The target was an Lrp/AsnC family transcriptional regulator from unclassified Lentisphaerota.

Target sequence: MAGPAIATRQPGPVPFVLAIFRDAHYCAARMTSMRKMDATDVRIAHHLGVDGRVSNRELARRLGISEGSVRQRLGRLIAQGVVRITAQANLESQPDSFLAIVAVKIDGRQLTDCARRIAKLPSVLTTMIVTGRHDLMAVILAPSRRTLVDFVTNELSTIPGVMDSETSIVLKSLDFWVDVAKMFPKERMHE

Starting nanobody, numbered sequentially: QVQLQESGGGLVQAGGSLRLSCAAAGRTFRLLAMGWFRQAPGKEREFVGTMNWESGSTYYADSVKGRFIISRDNAKNTVYLQMNSLKPEDTAVYYCAALPGFRGSLSFRRYWGQGTQVTVSS

In silico complex, binder last:
Amino acid sequence: MAGPAIATRQPGPVPFVLAIFRDAHYCAARMTSMRKMDATDVRIAHHLGVDGRVSNRELARRLGISEGSVRQRLGRLIAQGVVRITAQANLESQPDSFLAIVAVKIDGRQLTDCARRIAKLPSVLTTMIVTGRHDLMAVILAPSRRTLVDFVTNELSTIPGVMDSETSIVLKSLDFWVDVAKMFPKERMHE
Amino acid sequence: QVQLQESGGGLVQAGGSLRLSCAAAGRTFRLLAMGWFRQAPGKEREFVGTMNWESGSTYYADSVKGRFIISRDNAKNTVYLQMNSLKPEDTAVYYCAALPGFRGSLSFRRYWGQGTQVTVSS
Repeated sequence: MAGPAIATRQPGPVPFVLAIFRDAHYCAARMTSMRKMDATDVRIAHHLGVDGRVSNRELARRLGISEGSVRQRLGRLIAQGVVRITAQANLESQPDSFLAIVAVKIDGRQLTDCARRIAKLPSVLTTMIVTGRHDLMAVILAPSRRTLVDFVTNELSTIPGVMDSETSIVLKSLDFWVDVAKMFPKERMHE
Repeated sequence: QVQLQESGGGLVQAGGSLRLSCAAAGRTFRLLAMGWFRQAPGKEREFVGTMNWESGSTYYADSVKGRFIISRDNAKNTVYLQMNSLKPEDTAVYYCAALPGFRGSLSFRRYWGQGTQVTVSS
């Protein structure tokens, strides 16, 4: 998918997706302030993708650069939000959990607000604004069927701009890994 | 299709009470939820409260908790909104909403009623 660069500049009635790309000037400005990954940055990220615990010293050795250079580059990548190092859990370790894909149709004038509200809901792993019949896709991880039902009836349906949704409950996930913080959010840590 | 008819709106003084009702008519199907939204002049429609149709459990917006109570009559496919301790800020058109769904699926298309005016005078 082309990023914000496909944003429309035309006023008047636009498709829901193109209305989002009108805000692309904000998104493009923020992305332009992010420094692109050079070849060395990519090699650092690749090694971390294979082993997230590899030391800066070992990375330096493998790349033929100083440990200080690795530290500086990695620090920058994390600070800029280009790379994130977190613990992940295999979803198969949570056999009672429900993974669902929820496709949402949203009133065109409310897309940005609705998307932000949906992305912040406790069971939502990620939110994607999409083309096609729906305007948004949310991936939901609920610890029980009851939580999934409550999400639809008490969280999603309470947003007035949400016109309809189609929920697909995932019957089986293969090699699906989830950030531990999203699997066990702070709101449920005392349960 | 589901058709929703609200009733019970009107003028009431601050501190007063009012009971809204919403009857669902149309082809028989299972409901996931029924609930209430409102829209004040010049403002966006906002959530008031909802009832899960199978369990009967309720969920309310913070602005109305403790003052508004949702109940139902299953035999009449009717949901009610008891509004107590009304404030001028509660003045709005109140809309009933229904979420019909399919068993084993949490997909929905929301249906709206035509709305009923509630005016709370100071």

All structures and binding effects described here were model predictions, and experiments might show otherwise.

## Candidate 1: L32I+F102K

Variant L32I+F102K gained predicted affinity over the starting design and became the template for further substitutions. In CDR1, Ile32 only grazed target Thr153, as leucine had, while CDR3 position 102 made no steady contact before or after. These contacts did not explain the gain.

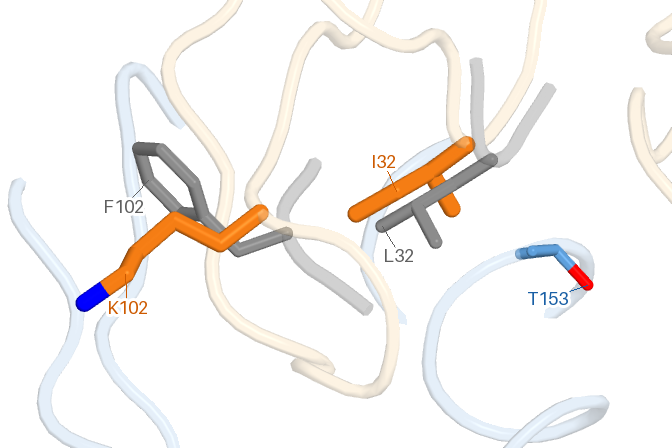
L32I+F102K and target Thr153, with old side chains in gray, new ones in orange and the target in blue. Dashes in these pictures mark polar contacts in a single prediction; the text goes by what most predictions agree on, which may be fewer bonds.

## Candidate 2: L99M+F108I

Here L99M+F108I sharply lowered predicted binding. In the template's CDR3, Leu99 rested against target Ser157, and Phe108 occupied a pocket formed by target Val152, Leu156, Ser157, Val162, Asp164 and Ser165. The variant could not be placed reliably, possibly because isoleucine filled that pocket poorly, although neither substitution was tested alone.

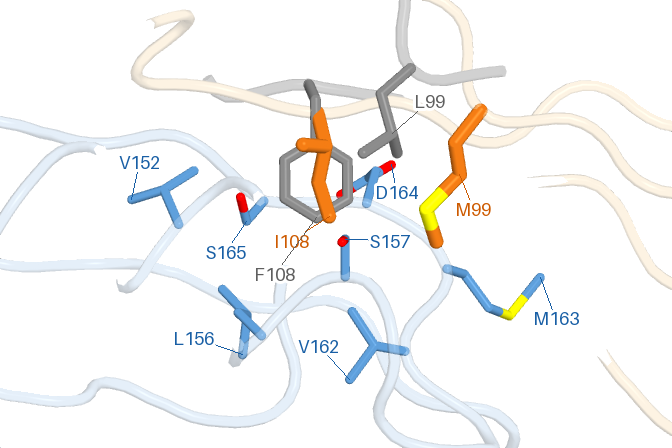
L99M+F108I, with target Val152, Leu156, Ser157 and Val162.

## Candidate 3: I32L+F108M

For binding to the target, I32L+F108M was predicted to be strongly detrimental, and no dependable complex emerged. Since Leu32 merely restored the starting residue, suspicion fell on the exchange of the pocket's aromatic ring for a flexible methionine.

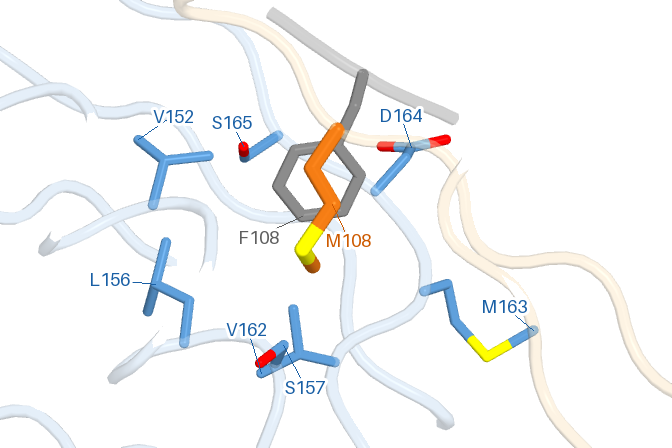
F108M, with target Val152, Leu156 and Val162.

## Candidate 4: A33R+F108W

Variant A33R+F108W gained predicted affinity and became the template. In CDR1, Ala33 had scarcely reached target Thr153, whereas Arg33 lay against Thr153 and Asn154 and hydrogen-bonded to the latter. Trp108 kept phenylalanine's pocket contacts, touched target Thr153, and added hydrogen bonds to target Ser165 and the Val152 backbone. Its larger ring and indole NH plausibly suited a hydrophobic pocket with polar edges, but either substitution could have contributed.

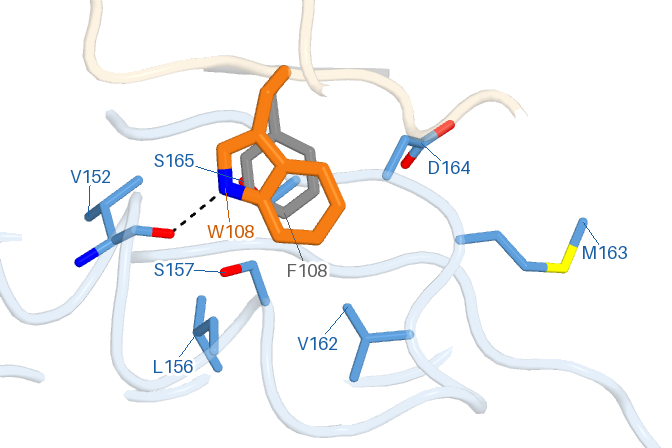
F108W, with target Val152, Leu156, Val162 and Ser165.

## Candidate 5: L106R

Here L106R lowered predicted binding. In CDR3, Leu106 had covered Leu148, Val149 and Val152 on a target helix. Arginine retained the contacts with target Thr167 and Ile169 but left that hydrophobic patch and approached the like-charged target Arg145, both probably at a cost.

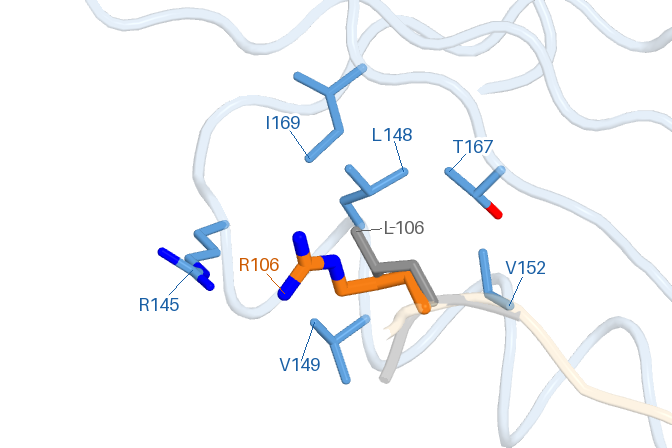
L106R, with target Arg145, Leu148, Val149 and Val152.

## Candidate 6: R33N+W108Y

For binding, R33N+W108Y was predicted to be highly detrimental, leaving no credible bound arrangement. The shorter Asn33 may have fallen short of target Thr153 and Asn154, or the Tyr108 hydroxyl may have fitted the pocket badly. The two effects could not be separated.

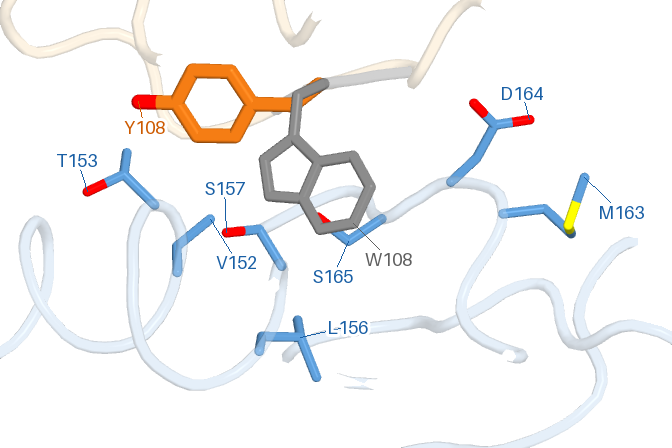
W108Y, with target Val152, Thr153, Leu156 and Ser165.

## Candidate 7: W108M+R110N

Variant W108M+R110N suffered a large loss of predicted affinity and could not be positioned with confidence. Besides the pocket-filling ring, it gave up CDR3 Arg110, whose side chain had hydrogen-bonded to the backbone of target Ser157, Ile159 and Val162. Asparagine was probably too short to span those groups.

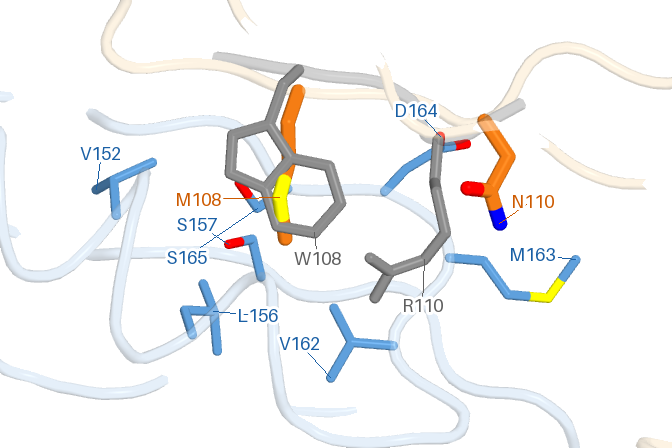
W108M+R110N, with target Val152, Ser157, Val162 and Met163.

## Candidate 8: R33T+R110I

Here R33T+R110I greatly reduced predicted binding even with Trp108 present, and the modelled complex was unreliable. Isoleucine could supply none of Arg110's side-chain hydrogen bonds, though shortening Arg33 beside target Thr153 and Asn154 may also have mattered.

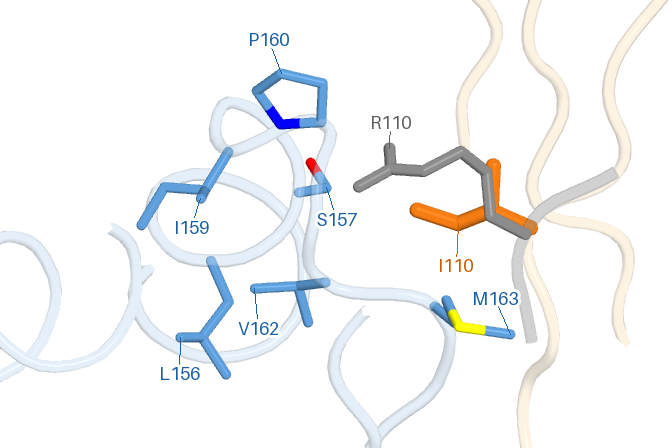
R110I laid onto the template's pose, with target Ser157, Ile159 and Val162.

## Candidate 9: P100I

For binding to the target, P100I was predicted to be beneficial, and it was carried into the template. Neither residue at this CDR3 position touched the target steadily. Nearby, however, Lys102 gained a salt bridge to target Asp164 and contact with Glu166, and Leu99 settled against target Ser157, while Arg33 lost its hydrogen bond to target Asn154. Removing proline's backbone constraint may have let the loop sit more favorably.

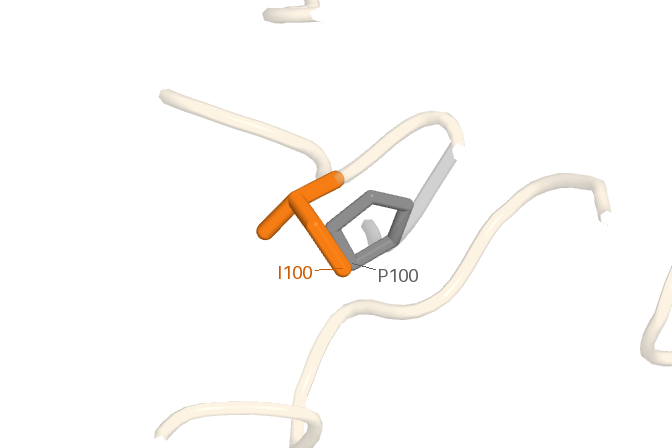
P100I, with no target residue near enough to be drawn.

## Candidate 10: R110Y

Variant R110Y showed a large loss of predicted affinity. Tyrosine kept the main-chain hydrogen bond with target Met163 and still bonded to the Ser157 backbone, but those to target Ile159 and Val162 disappeared. A single hydroxyl apparently could not replace a guanidinium group that reached several carbonyls at once.

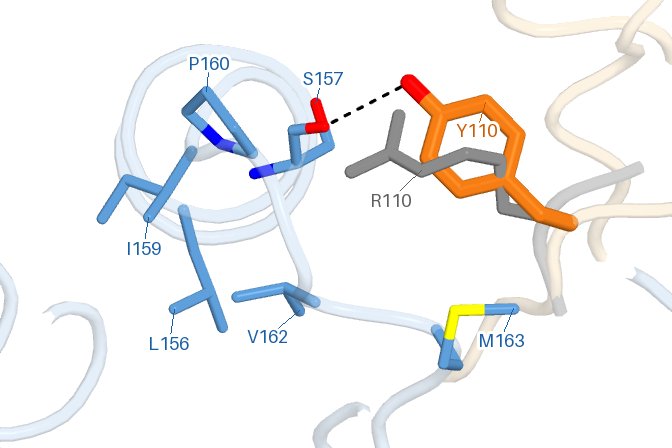
R110Y, with target Ser157, Ile159, Val162 and Met163.

## Candidate 11: L99S+L106T

Here L99S+L106T weakened predicted binding. Ser99 no longer met target Ser157, and Thr106 held on to target Thr167 but lost Leu148, Val149 and Val152. Both substitutions removed nonpolar surface, and the second exposed the same patch as L106R had.

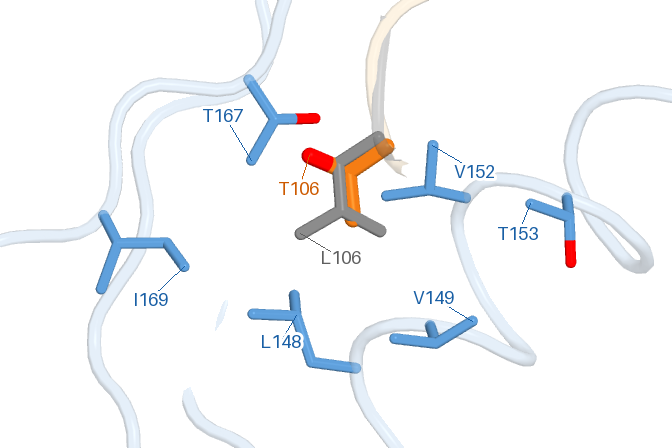
L106T, with target Leu148, Val149, Val152 and Thr167.

## Candidate 12: Y59D+L99R

For binding, Y59D+L99R was computed to be strongly detrimental. In CDR2, Asp59 lost the tyrosine's contacts with target Asn154 and Thr158. Arg99 formed hydrogen bonds to target Ser157 and the Thr153 backbone, but binder Ile32 and Arg33 lost their packing nearby. The new bonds seemingly could not offset the lost surface contact.

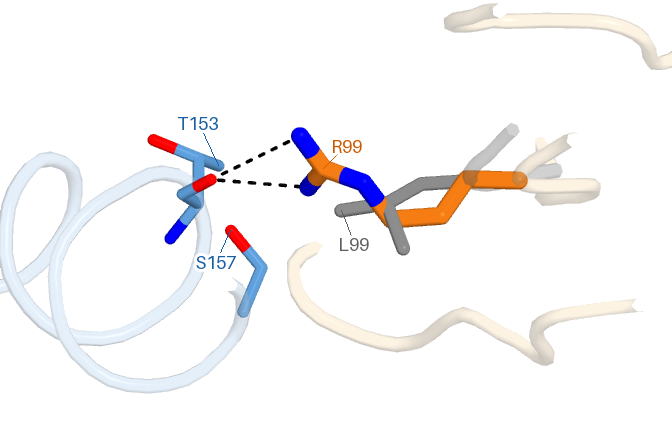
L99R, with target Thr153 and Ser157.

## Candidate 13: W108L+R110S

Variant W108L+R110S brought a steep loss of predicted affinity, and the nanobody shifted on the target. Leu108 still touched target Val152 and Ser157 but no longer Leu156 or Val162. Ser110 bonded to target Met163 and Asp164 without reproducing arginine's bonds to Ser157, Ile159 and Val162. Both replacements appeared too small for their sites.

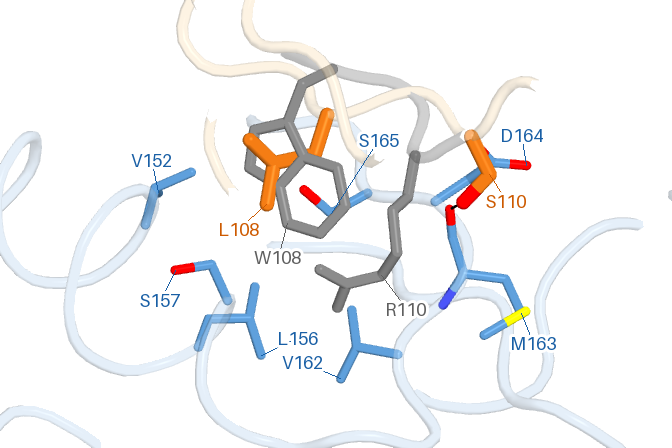
W108L+R110S, with target Val152, Leu156, Val162 and Met163.

## Candidate 14: R109V+R110Y

Here R109V+R110Y lowered predicted binding severely and displaced the nanobody. In CDR3, Val109 exchanged a salt bridge with target Asp164 for contact with Glu166, while Tyr110 moved its backbone pairing from target Met163 to Ser165. Because R110Y alone had been very damaging, the share owed to R109V was unclear.

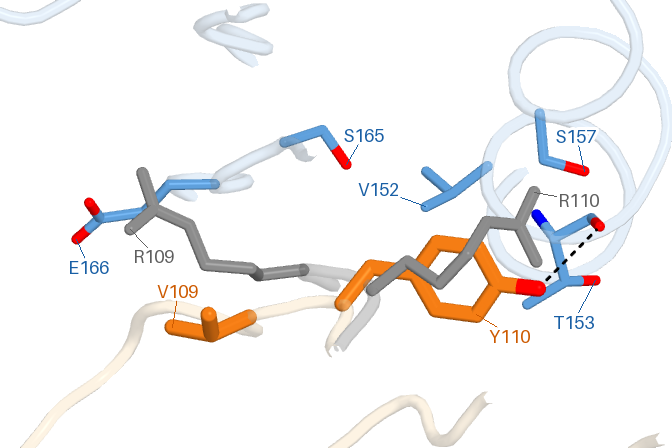
R109V+R110Y with the template laid onto the new pose, beside target Thr153, Ser157, Ser165 and Glu166.

## Candidate 15: W108F

For binding to the target, the reversion W108F was predicted to be detrimental. Phenylalanine preserved most pocket contacts and the backbone pairing with target Ser165, but lost contact with Ser157 and the additional hydrogen bonds to Val152 and Ser165. This comparison isolated an advantage for tryptophan, probably from both its size and its polar NH.

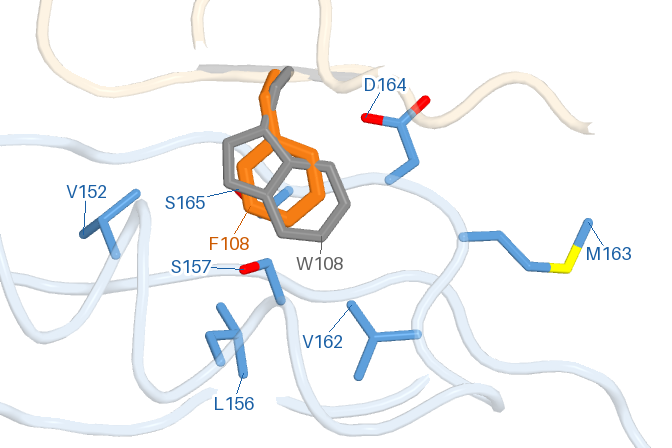
W108F, with target Val152, Ser157 and Ser165.

## Candidate 16: R110W

Variant R110W incurred a large loss of predicted affinity. Tryptophan stayed against target Met163 and paired with its backbone, but made none of arginine's bonds to target Ser157, Ile159 and Val162. Bulk seemed no substitute for multiple hydrogen-bond donors.

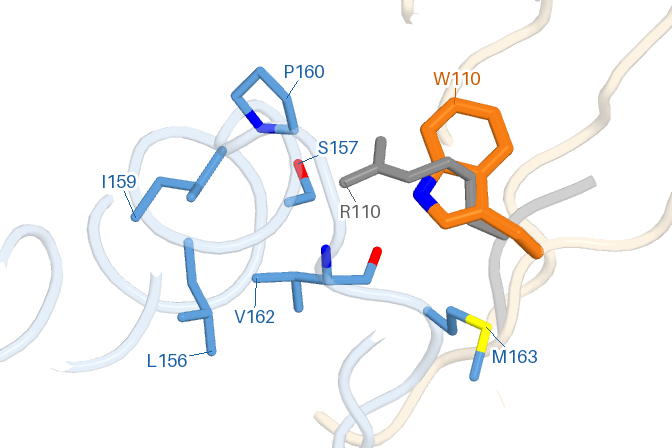
R110W, with target Ser157, Ile159, Val162 and Met163.

## Candidate 17: R33F

Here R33F reduced predicted binding. Phe33 still lay against target Thr153 and Asn154, but lacked arginine's hydrogen bond to the Thr153 backbone, and binder Ile32 lost contact with that threonine. The position thus appeared to reward a polar tip as well as reach.

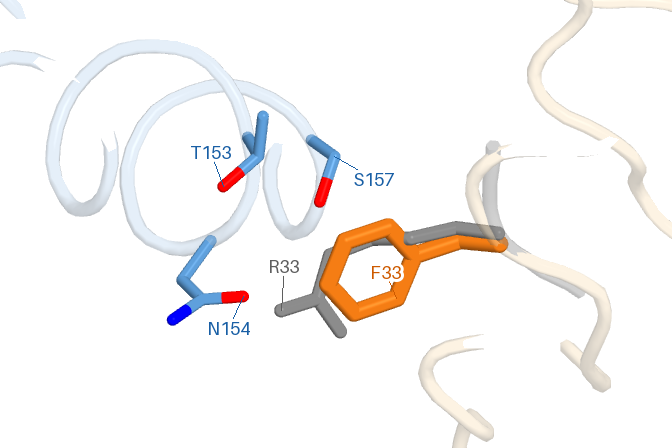
R33F, with target Thr153, Asn154 and Ser157.

## The final design and the target's preferences

Candidate 9 was the best design overall. It carried L32I+A33R+P100I+F102K+F108W and was predicted to bind far better than the starting nanobody, through a confidently modelled interface.

Final sequence: QVQLQESGGGLVQAGGSLRLSCAAAGRTFRLIRMGWFRQAPGKEREFVGTMNWESGSTYYADSVKGRFIISRDNAKNTVYLQMNSLKPEDTAVYYCAALIGKRGSLSWRRYWGQGTQVTVSS

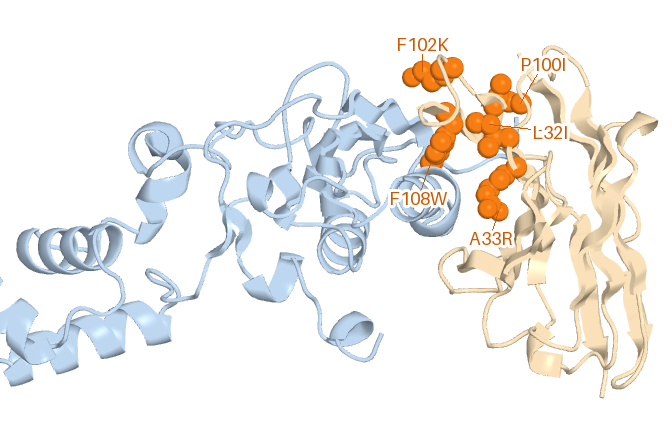
The final complex, with the target in pale blue, the nanobody in pale orange and side chains differing from the start as orange spheres.

The predictions favored a CDR3 that hydrogen-bonded along the target strand from Met163 to Thr167 and presented three main side chains. Position 106 called for a hydrophobic residue such as leucine, long enough to cover target Leu148, Val149 and Val152. Position 108 preferred tryptophan in the pocket around target Val152, Leu156 and Val162. Position 110 favored arginine, donating hydrogen bonds to the backbone of target Ser157, Ile159 and Val162, and every candidate that replaced it fared far worse.

Around this core, the predictions preferred Arg33 beside target Thr153 and isoleucine over proline at binder position 100. With less direct evidence, they supported keeping binder Tyr59 and Leu99 against the helical surface, and Lys102 and Arg109 near the acidic target pair Asp164 and Glu166. They argued against a positive or small polar residue at 106, nonaromatic residues at 108, and any exchange of Arg110's hydrogen bonds for aromatic bulk.